Biochemist: The target is a uracil-DNA glycosylase-like domain-containing protein from Salisediminibacterium; uracil-DNA glycosylases are known for removing uracil from DNA. The binder is a minibinder of 65 residues. Here are the two chains.
Target sequence: MKLYSMNPVVDREPRVLILGSMPGAKSLDAQMYYANPRNHFWPILGSYFDQEIRNFTDSEKLHFAKAHHLALWDVLAECEREGSLDSAIRHETYNPIHRLINDYPSIIKIGCNGTKAYNSLINYQKTNGALSVAIEKLPSTSPVPGKNVLSYKEKENVWHAFLQEAFSAK
Starting binder: EMEELTKIEKAVDSANNAVADWIGKYGSDEMDPNASPVTKRMWDLYNSLDLALYIVLQAKREVAQ

Predicted complex (target, then binder):
């Protein structure tokens, strides 16, 4: 089954681009970033800005992210799920990330939401050339922490430090 | 027809939440090259159930149209 990712959430003067790898089922169905109620992204963003974001509608969440100079996207444009011998090799394509950075030169930093997103972006650069902005791997906001994975509070602290540094930089 | 699809959706979602909870308690990161064989199988199951959930959601959209 071939899956397609979503359009970027971006407006005017984004400072930080947050990249996932590929949206999950609930996000694809809702056409909304991090729509799974168990995903920590919106609570972490809300606590950074001292807002009760979980009470926002989807439209209000997207507006809030853009108003705070965040852009949201995913590294993969499309992929196939494994299922048969013929699909043992996944068919993946990348979103045109260089085009987004060129169109929005205010972006100074990329935060990769999880190791899969980070590794995908590194592989993207091998084919498409290095991006001119700083790239940082962030702990996944997915509700599936591993045994040696950060607690919610530890994840929140790492994300908040990233946001603080990004919004303090020149 | 829609009621039965909603029951299937909830069952798949519930199973996938339980798999996620198991991985969180006993497993390791999806990209951990040293993950145990059981952890690797539970990630495969998680990814399969996420795809199954999407299929049920698409079926519900088709019935609703």
């Amino acid at each position: 089954m071939k899956l397609y990712s979503m359009n970027p959430v971006v407006d005017r003067e984004p400072r930080v681009l947050i990249l996932g790898s590929m949206p999950g089922a609930k996000s694809l169905d809702a056409q909304m970033y991090y729509a799974n109620p168990r995903n920590h992204f919106w609570p972490i963003l809300g606590s950074y800005f001292d807002q009760e974001i979980r009470n926002f509608t989807d439209s209000e969440k997207l507006h809030f992210a853009k108003a705070h100079h965040l852009a949201l996207w995913d590294v993969l444009a499309e992929c196939e799920r494994e299922g048969s011998l013929d699909s043992a090799i996944r068919h993946e394509t990348y979103n045109p990330i260089h085009r987004l950075i060129n169109d929005y030169p205010s972006i100074i930093k990329i935060g990769c939401n999880g190791t899969k997103a980070y590794n995908s972006l590194i592989n993207y650069q091998k084919t498409n050339g290095a991006l001119s902005v700083a790239i940082e791997k962030l702990p996944s906001t997915s509700p599936v922490p591993g045994k040696n994975v950060l607690s919610y509070k530890e994840k929140e602290n790492v994300w908040h430090a990233f946001l603080q540094e990004a919004f303090s930089a020149k | 027809e829609m009621e039965e699809l909603t029951k299937i959706e909830k069952a798949v979602d519930s199973a996938n939440n339980a798999v996620a909870d198991w991985i969180g308690k006993y497993g390791s990161d999806e990209m951990d090259p040293n993950a145990s064989p059981v952890t690797k199988r539970m990630w495969d199951l998680y990814n399969s159930l996420d795809l199954a959930l999407y299929i049920v959601l698409q079926a519900k959209r088709e019935v609703a149209q």
How does the starting design sit?

Structural biologist: Two helices and the loop between them face the target. On helix 1, the binder's Asp13 and Asp21 form salt bridges with the target's Lys26 and Arg38. In the loop, the binder's Glu30 pairs with the target's Lys116. On helix 2, the binder's Asp50, Leu53 and Tyr54 gather around the target's Ala25, while its Arg61 pairs with the target's Asp29. Ala20, Ile23, Trp43 and Tyr46 of the binder lie against the target's Val144. All of this, structures and binding effects alike, is computed and would need experiments to confirm. Each change is made on the best design so far, and is kept only if the prediction improves.

Biochemist: Take D50L+Y54I. Asp50's side chain hydrogen-bonds to the backbone of the target's Ala25 and forms a salt bridge with its Arg81; Tyr54 lies against the target's Met1, Leu3, Ala25 and Leu28. Would swapping in this variant improve our predicted hit?

Structural biologist: No, a large predicted setback. The model no longer settles on a trustworthy bound pose, so there are no new contacts to read. Leu50 cannot offer a charge to Arg81, and Ile54 lacks an aromatic ring; either loss could matter, and this step doesn't separate them.

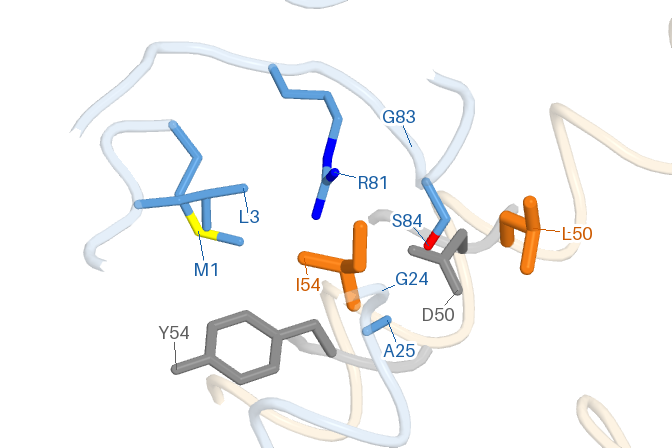
Close-up of D50L+Y54I beside the target's Met1, Leu3, Ala25 and Arg81, with old side chains gray, new ones orange and target residues blue. These views use one predicted model apiece and draw its polar contacts as dashes; a bond that most other predictions lack is treated as absent in the text.

Biochemist: Next, E30Q+L51A. Glu30 holds the salt bridge with the target's Lys116, and Leu51 packs against the target's Met1 and Arg81. Should this variant be considered a downgrade from the best design so far?

Structural biologist: Yes, a steep downgrade by prediction, again without a reliable pose. Gln30 is neutral, so it can't pair with Lys116, and Ala51 offers less nonpolar surface. Which change does the harm is unresolved.

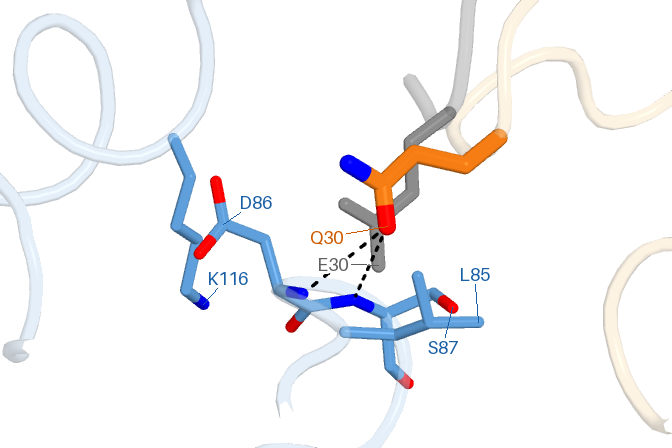
Close-up of E30Q near the target's Lys116, Leu85, Asp86 and Ser87.

Biochemist: Hypothetically, would L57F+R61K make the binder worse or better? Both old residues meet the target's Asp29: Leu57 by packing, Arg61 through a salt bridge and a side-chain hydrogen bond to the backbone.

Structural biologist: Much worse, the model expects, and the bound pose is lost. Lys61 keeps the positive charge, so charge alone doesn't explain this. Phe57 may be too bulky, but the pair was changed together.

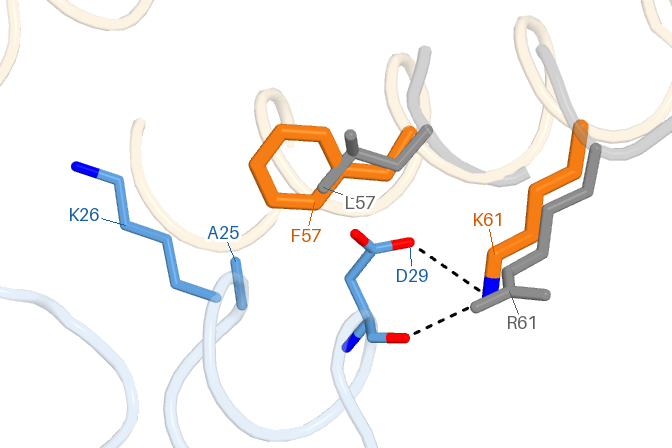
Close-up of L57F+R61K around the target's Ala25, Lys26 and Asp29.

Biochemist: Now D50N alone, at the residue that bonds to the target's Ala25 and pairs with its Arg81. Had the designers chosen it, would the binder have held on more firmly?

Structural biologist: No, far less firmly, according to the prediction, and no dependable pose emerges. Asparagine is close to aspartate in size but carries no charge, so the likely loss is the negative charge facing Arg81.

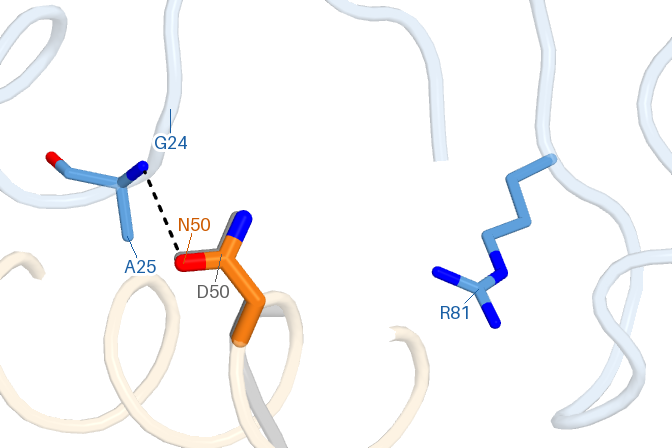
Close-up of D50N near the target's Gly24, Ala25 and Arg81.

Biochemist: Consider L53D+R61N. Leu53 packs against the target's Ala25 and Lys26; Arg61 has its salt bridge with the target's Asp29. Would this swap improve the predicted hit?

Structural biologist: No, a large setback in the model, with no pose to trust. Asp53 puts a charge where a nonpolar side chain had packed, and Asn61 can't pair with Asp29. Either may contribute.

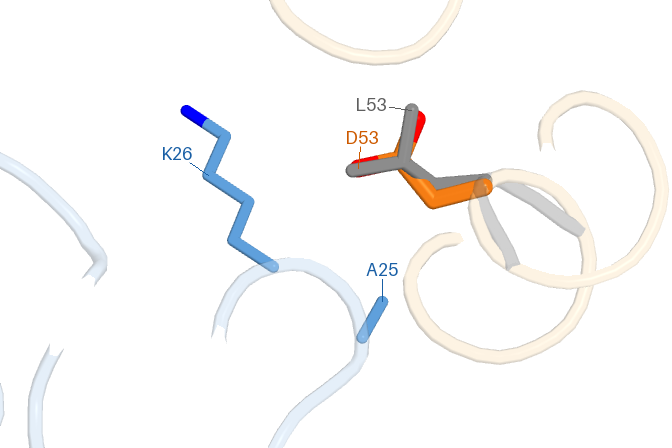
Close-up of L53D, laid onto the earlier design's pose, beside the target's Ala25 and Lys26.

Biochemist: What about N16K+E62V? Neither Asn16 on helix 1 nor Glu62 on helix 2 has a steady contact with the target. Is the variant a downgrade?

Structural biologist: No, a predicted upgrade, and it becomes the best design so far. Lys16 only grazes the target's Asn36, and Val62 still touches nothing steadily. The unchanged Asn17 gains a hydrogen bond to the target's Arg38. These contacts explain little of the gain, and neither change can claim it.

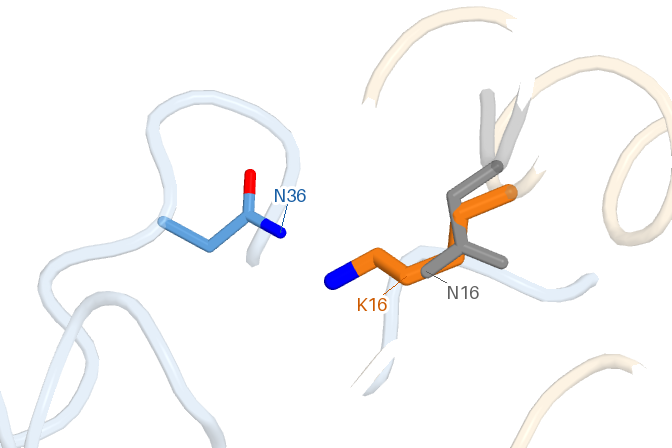
Close-up of N16K near the target's Asn36.

Biochemist: Back to Leu53, packed on the target's Ala25 and Lys26. Would L53K make this binder worse or better?

Structural biologist: Worse by a wide margin, the prediction says, and the pose falls apart. As a single change, it puts the blame on position 53. Lysine brings a charge to a spot filled by a nonpolar side chain, which probably costs the packing.

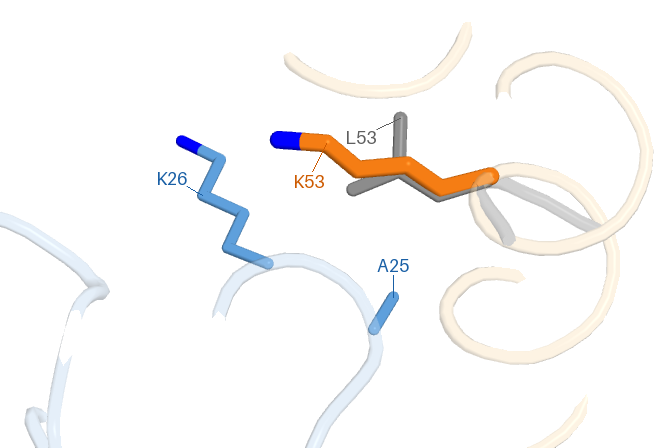
Close-up of L53K, laid onto the earlier design's pose, beside the target's Ala25 and Lys26.

Biochemist: In the loop, G27W. Gly27 shares a backbone-to-backbone hydrogen bond with the target's Lys147. Would the binder have held on more firmly with tryptophan there?

Structural biologist: No, about as firmly as before, by the model's estimate, so the best design so far stays. Trp27 finds no steady contact and the Lys147 bond goes, while the binder's Asp29 gains a hydrogen bond to the target's Thr115. Those shifts may offset each other.

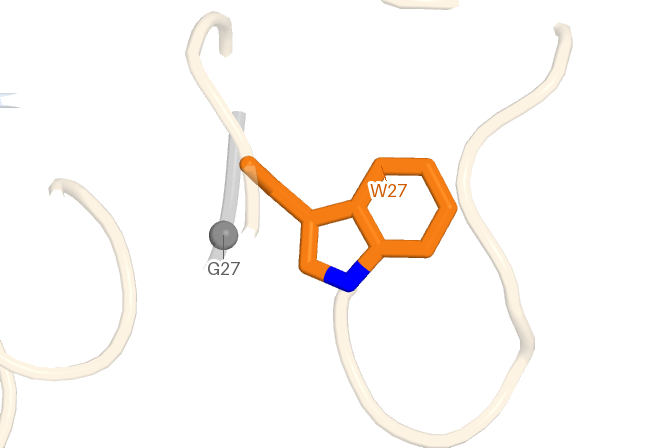
Close-up of G27W, with no target residue close enough to be drawn.

Biochemist: D50L+L51G, then. Asp50 now packs on the target's Gly24 and Ala25 and still bonds to Ala25's backbone; Leu51 packs on the target's Met1 and Arg81. Does the swap improve the predicted hit?

Structural biologist: No, a severe setback on paper, with no credible pose. Leu50 lacks aspartate's charge, and Gly51 has no side chain to pack with. The two effects can't be separated.

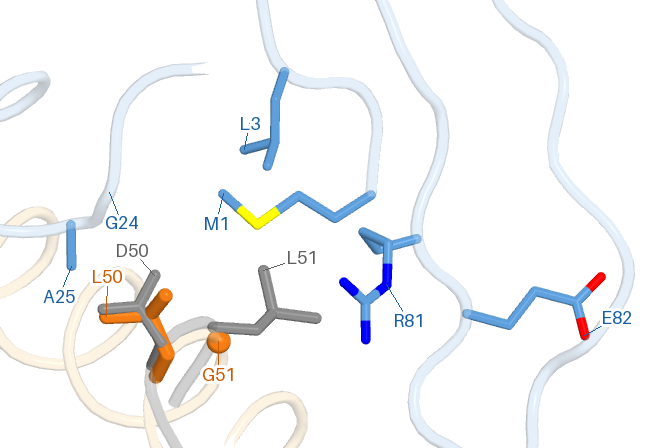
Close-up of D50L+L51G, laid onto the earlier design's pose, around the target's Met1, Gly24, Ala25 and Arg81.

Biochemist: Try D44E+L53F. Asp44 just grazes the target's Leu85, while Leu53 keeps its packing on Ala25 and Lys26. A downgrade?

Structural biologist: Yes, a major one as predicted, and the pose is gone. Glu44 keeps the charge and Phe53 stays nonpolar, so polarity isn't the obvious problem. Phenylalanine's extra bulk is a possible one, though it wasn't tested alone.

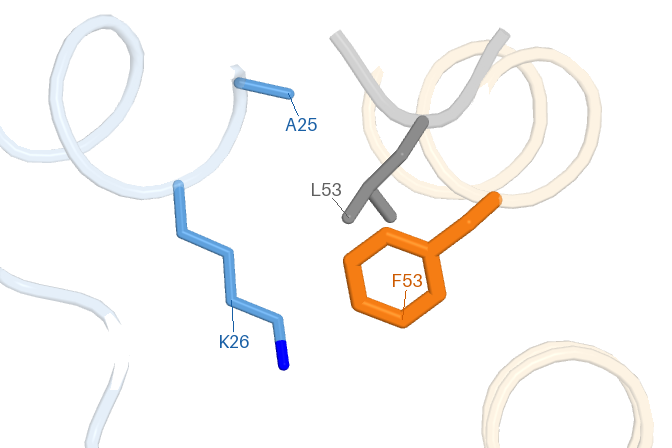
Close-up of L53F near the target's Ala25 and Lys26.

Biochemist: On helix 1, N17A+K25I. Asn17 packs on and hydrogen-bonds to the target's Arg38; Lys25 lightly touches the target's Lys147. Better or worse?

Structural biologist: Neither, the model suggests, so nothing is carried forward. Ala17 only brushes Arg38 and Ile25 has no steady contact, while the binder's Asn47 gains a hydrogen bond from its backbone to the target's Arg81. Asn17's bond to Arg38 therefore seems dispensable, at least in this pairing.

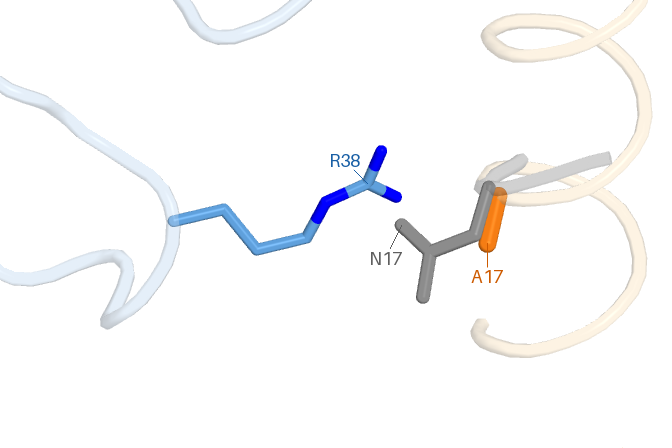
Close-up of N17A near the target's Arg38.

Biochemist: Asp21 makes a salt bridge with that same Arg38. With D21R, would the binder have held on more firmly?

Structural biologist: No, far less firmly, by prediction. Arg21 now sits close to Arg38, positive beside positive, and Asn17's hydrogen bond to Arg38 disappears. Repulsion in place of attraction is the likely reason.

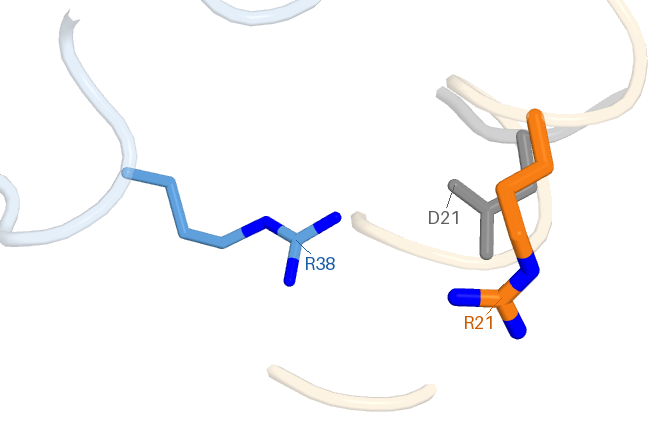
Close-up of D21R facing the target's Arg38.

Biochemist: Now M31E in the loop, where Met31 packs on the target's Thr115 and Lys116. Would this swap improve the predicted hit?

Structural biologist: Yes, a large predicted improvement, and the new best design so far. Glu31 packs on Lys116 and hydrogen-bonds to the target's Asn119. Nearby, the binder's Asp29 bonds to Thr115's side chain and backbone, and Glu30 packs on Lys116. Asn17's bond to Arg38 is lost without spoiling the result. An acidic side chain plausibly suits positive Lys116 better than methionine does.

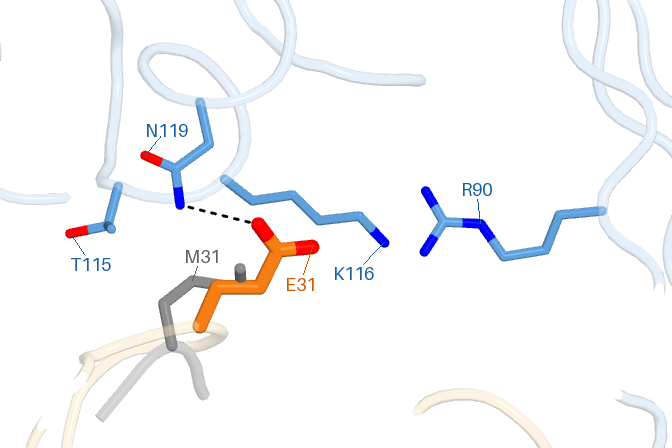
Close-up of M31E near the target's Arg90, Thr115, Lys116 and Asn119.

Biochemist: L53M is a gentler change to the leucine on Ala25 and Lys26. Is it a downgrade?

Structural biologist: Yes, a plain downgrade in the prediction. Met53 still packs on Ala25 but loses Lys26, even as Asn17 regains its bond to Arg38. Methionine is nonpolar too, so leucine's shape may simply fit better here.

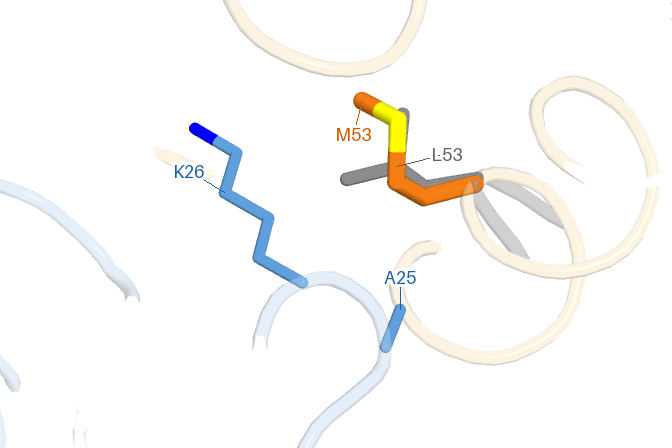
Close-up of L53M near the target's Ala25 and Lys26.

Biochemist: E31M+N47H would remove the glutamate that meets Lys116 and Asn119, and alter Asn47, which grazes the target's Arg81. Better or worse?

Structural biologist: Much worse, the model predicts, with no reliable pose. Losing Glu31's charge near Lys116 probably hurts. Yet earlier designs with Met31 did hold a pose, so His47 or the combination may add to the damage.

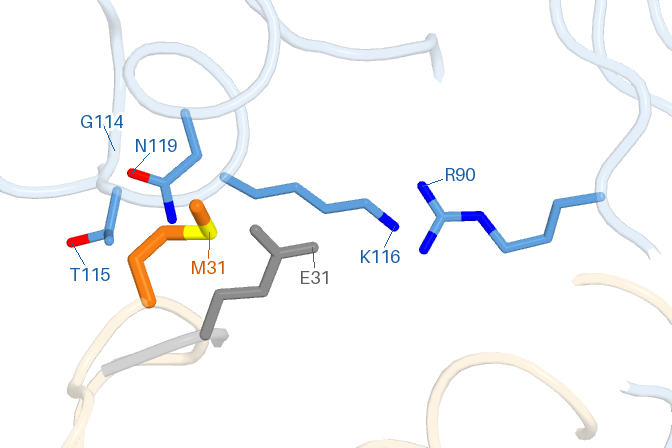
Close-up of E31M, laid onto the earlier design's pose, near the target's Thr115, Lys116 and Asn119.

Biochemist: And K25Y+E31Y? Lys25 barely meets the target's Lys147; Glu31 has its contacts with Lys116 and Asn119. Would the binder have held on more firmly?

Structural biologist: No, less firmly, by the model's reckoning. Tyr25 makes a hydrogen bond from its backbone to the target's Asn148, and Tyr31 packs on Thr115 and Lys116. But Asp29's bonds to Thr115 and Glu30's packing on Lys116 vanish. Neutral Tyr31 can't offer Lys116 a negative charge, which may be part of the cost.

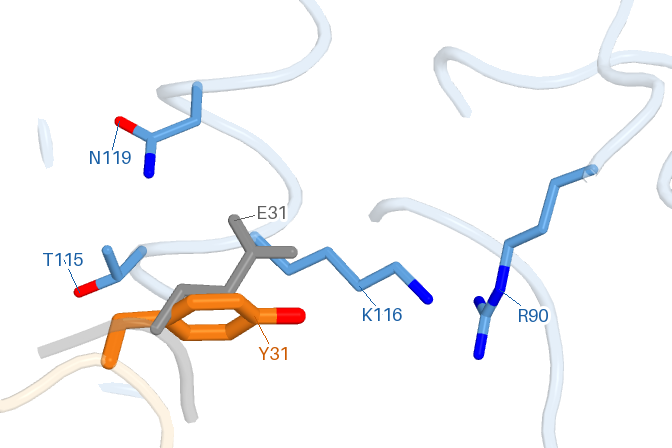
Close-up of E31Y near the target's Arg90, Thr115, Lys116 and Asn119.

Biochemist: D44Y+D50N returns to Asp50, with its packing on Gly24 and Ala25 and its bond to Ala25's backbone. Asp44 has no steady contact now. Does the swap improve the predicted hit?

Structural biologist: No, a large computed setback. Tyr44 packs on the target's Leu85, and Asn50 keeps every contact Asp50 had. Asn17 regains its bond to Arg38, but Asp29 loses the one to Thr115's backbone. The contacts don't account for so large a drop; the missing charge at position 50 is a suspect, since D50N alone also failed in the model.

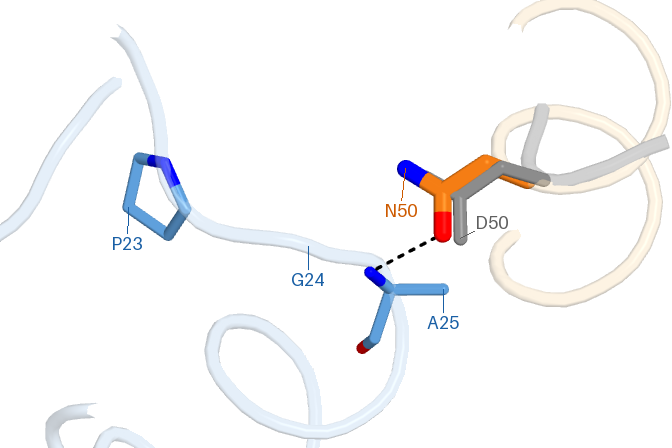
Close-up of D50N near the target's Pro23, Gly24 and Ala25.

Biochemist: D13W+I55L: Asp13 has the salt bridge with the target's Lys26, and Ile55 packs on the target's Met1. A downgrade?

Structural biologist: Yes, a plain predicted downgrade. Trp13 spreads over Lys26, Asn36, Pro37 and Arg38, Leu55 still packs on Met1, and the binder's Glu9 picks up a salt bridge with Lys26. More contact doesn't bring a better prediction, and the contacts don't say why.

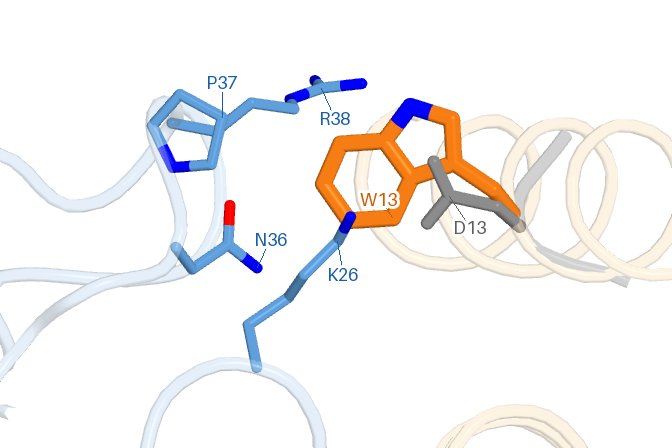
Close-up of D13W near the target's Lys26, Asn36, Pro37 and Arg38.

Biochemist: Consider D50E+L53M, touching both residues beside Ala25. Better or worse?

Structural biologist: Far worse, in the model's view. Glu50 keeps the bond to Ala25's backbone but loses the packing on Gly24 and Ala25; Met53 keeps Lys26 but loses Ala25. Leu51 and Glu31 gain packing on the target's Gly83 and Thr115, yet Asp29's bonds to Thr115 go. L53M alone cost less, so the longer Glu50 probably adds harm.

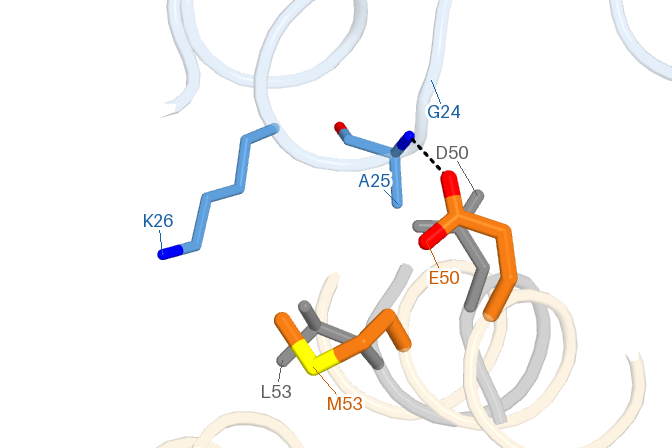
Close-up of D50E+L53M near the target's Gly24, Ala25 and Lys26.

Biochemist: So which design stands at the end?

Structural biologist: The one carrying N16K, E62V and M31E, predicted to be far better than the start, with a confidently modelled interface.
Final binder: EMEELTKIEKAVDSAKNAVADWIGKYGSDEEDPNASPVTKRMWDLYNSLDLALYIVLQAKRVVAQ

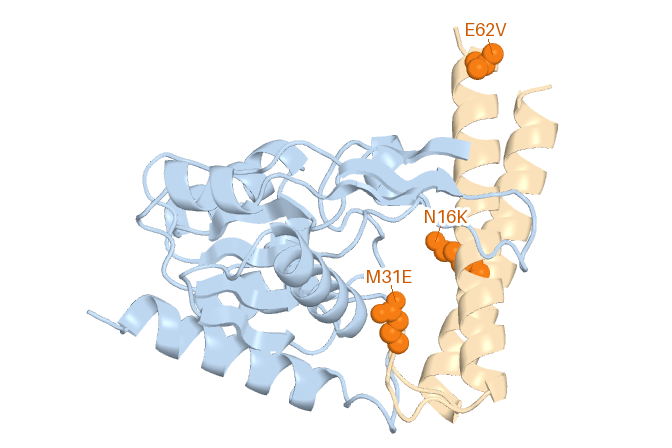
The whole final complex, target pale blue and binder pale orange, with the side chains that differ from the start as orange spheres.

Biochemist: What does this target want from a binder?

Structural biologist: The predictions favor acidic side chains facing its positive patches: Asp21 at Arg38, and Glu31 at Lys116 and Asn119. Glu30 at Lys116 and Asp13 at Lys26 fit that pattern, but were only changed alongside other residues.

Position 50 favors aspartate itself. Asparagine, of similar size but neutral, does badly alone; leucine and the longer glutamate do badly in combinations. Position 53, against Ala25 and Lys26, favors leucine: lysine is much worse and methionine worse, while aspartate and phenylalanine fail in pairs.

Keep Tyr54, nonpolar Leu51 and Leu57, and Arg61 opposite Asp29, with less certainty, because none was tested alone. Positions 17, 25 and 27 look more forgiving: N17A+K25I and G27W change little.

Avoid positive charge beside Arg38, charged side chains at position 53, and judging a design by its contacts alone. Asn17's bond to Arg38 comes and goes without tracking the outcome, and Trp13 gains contacts in a variant that is predicted to be worse.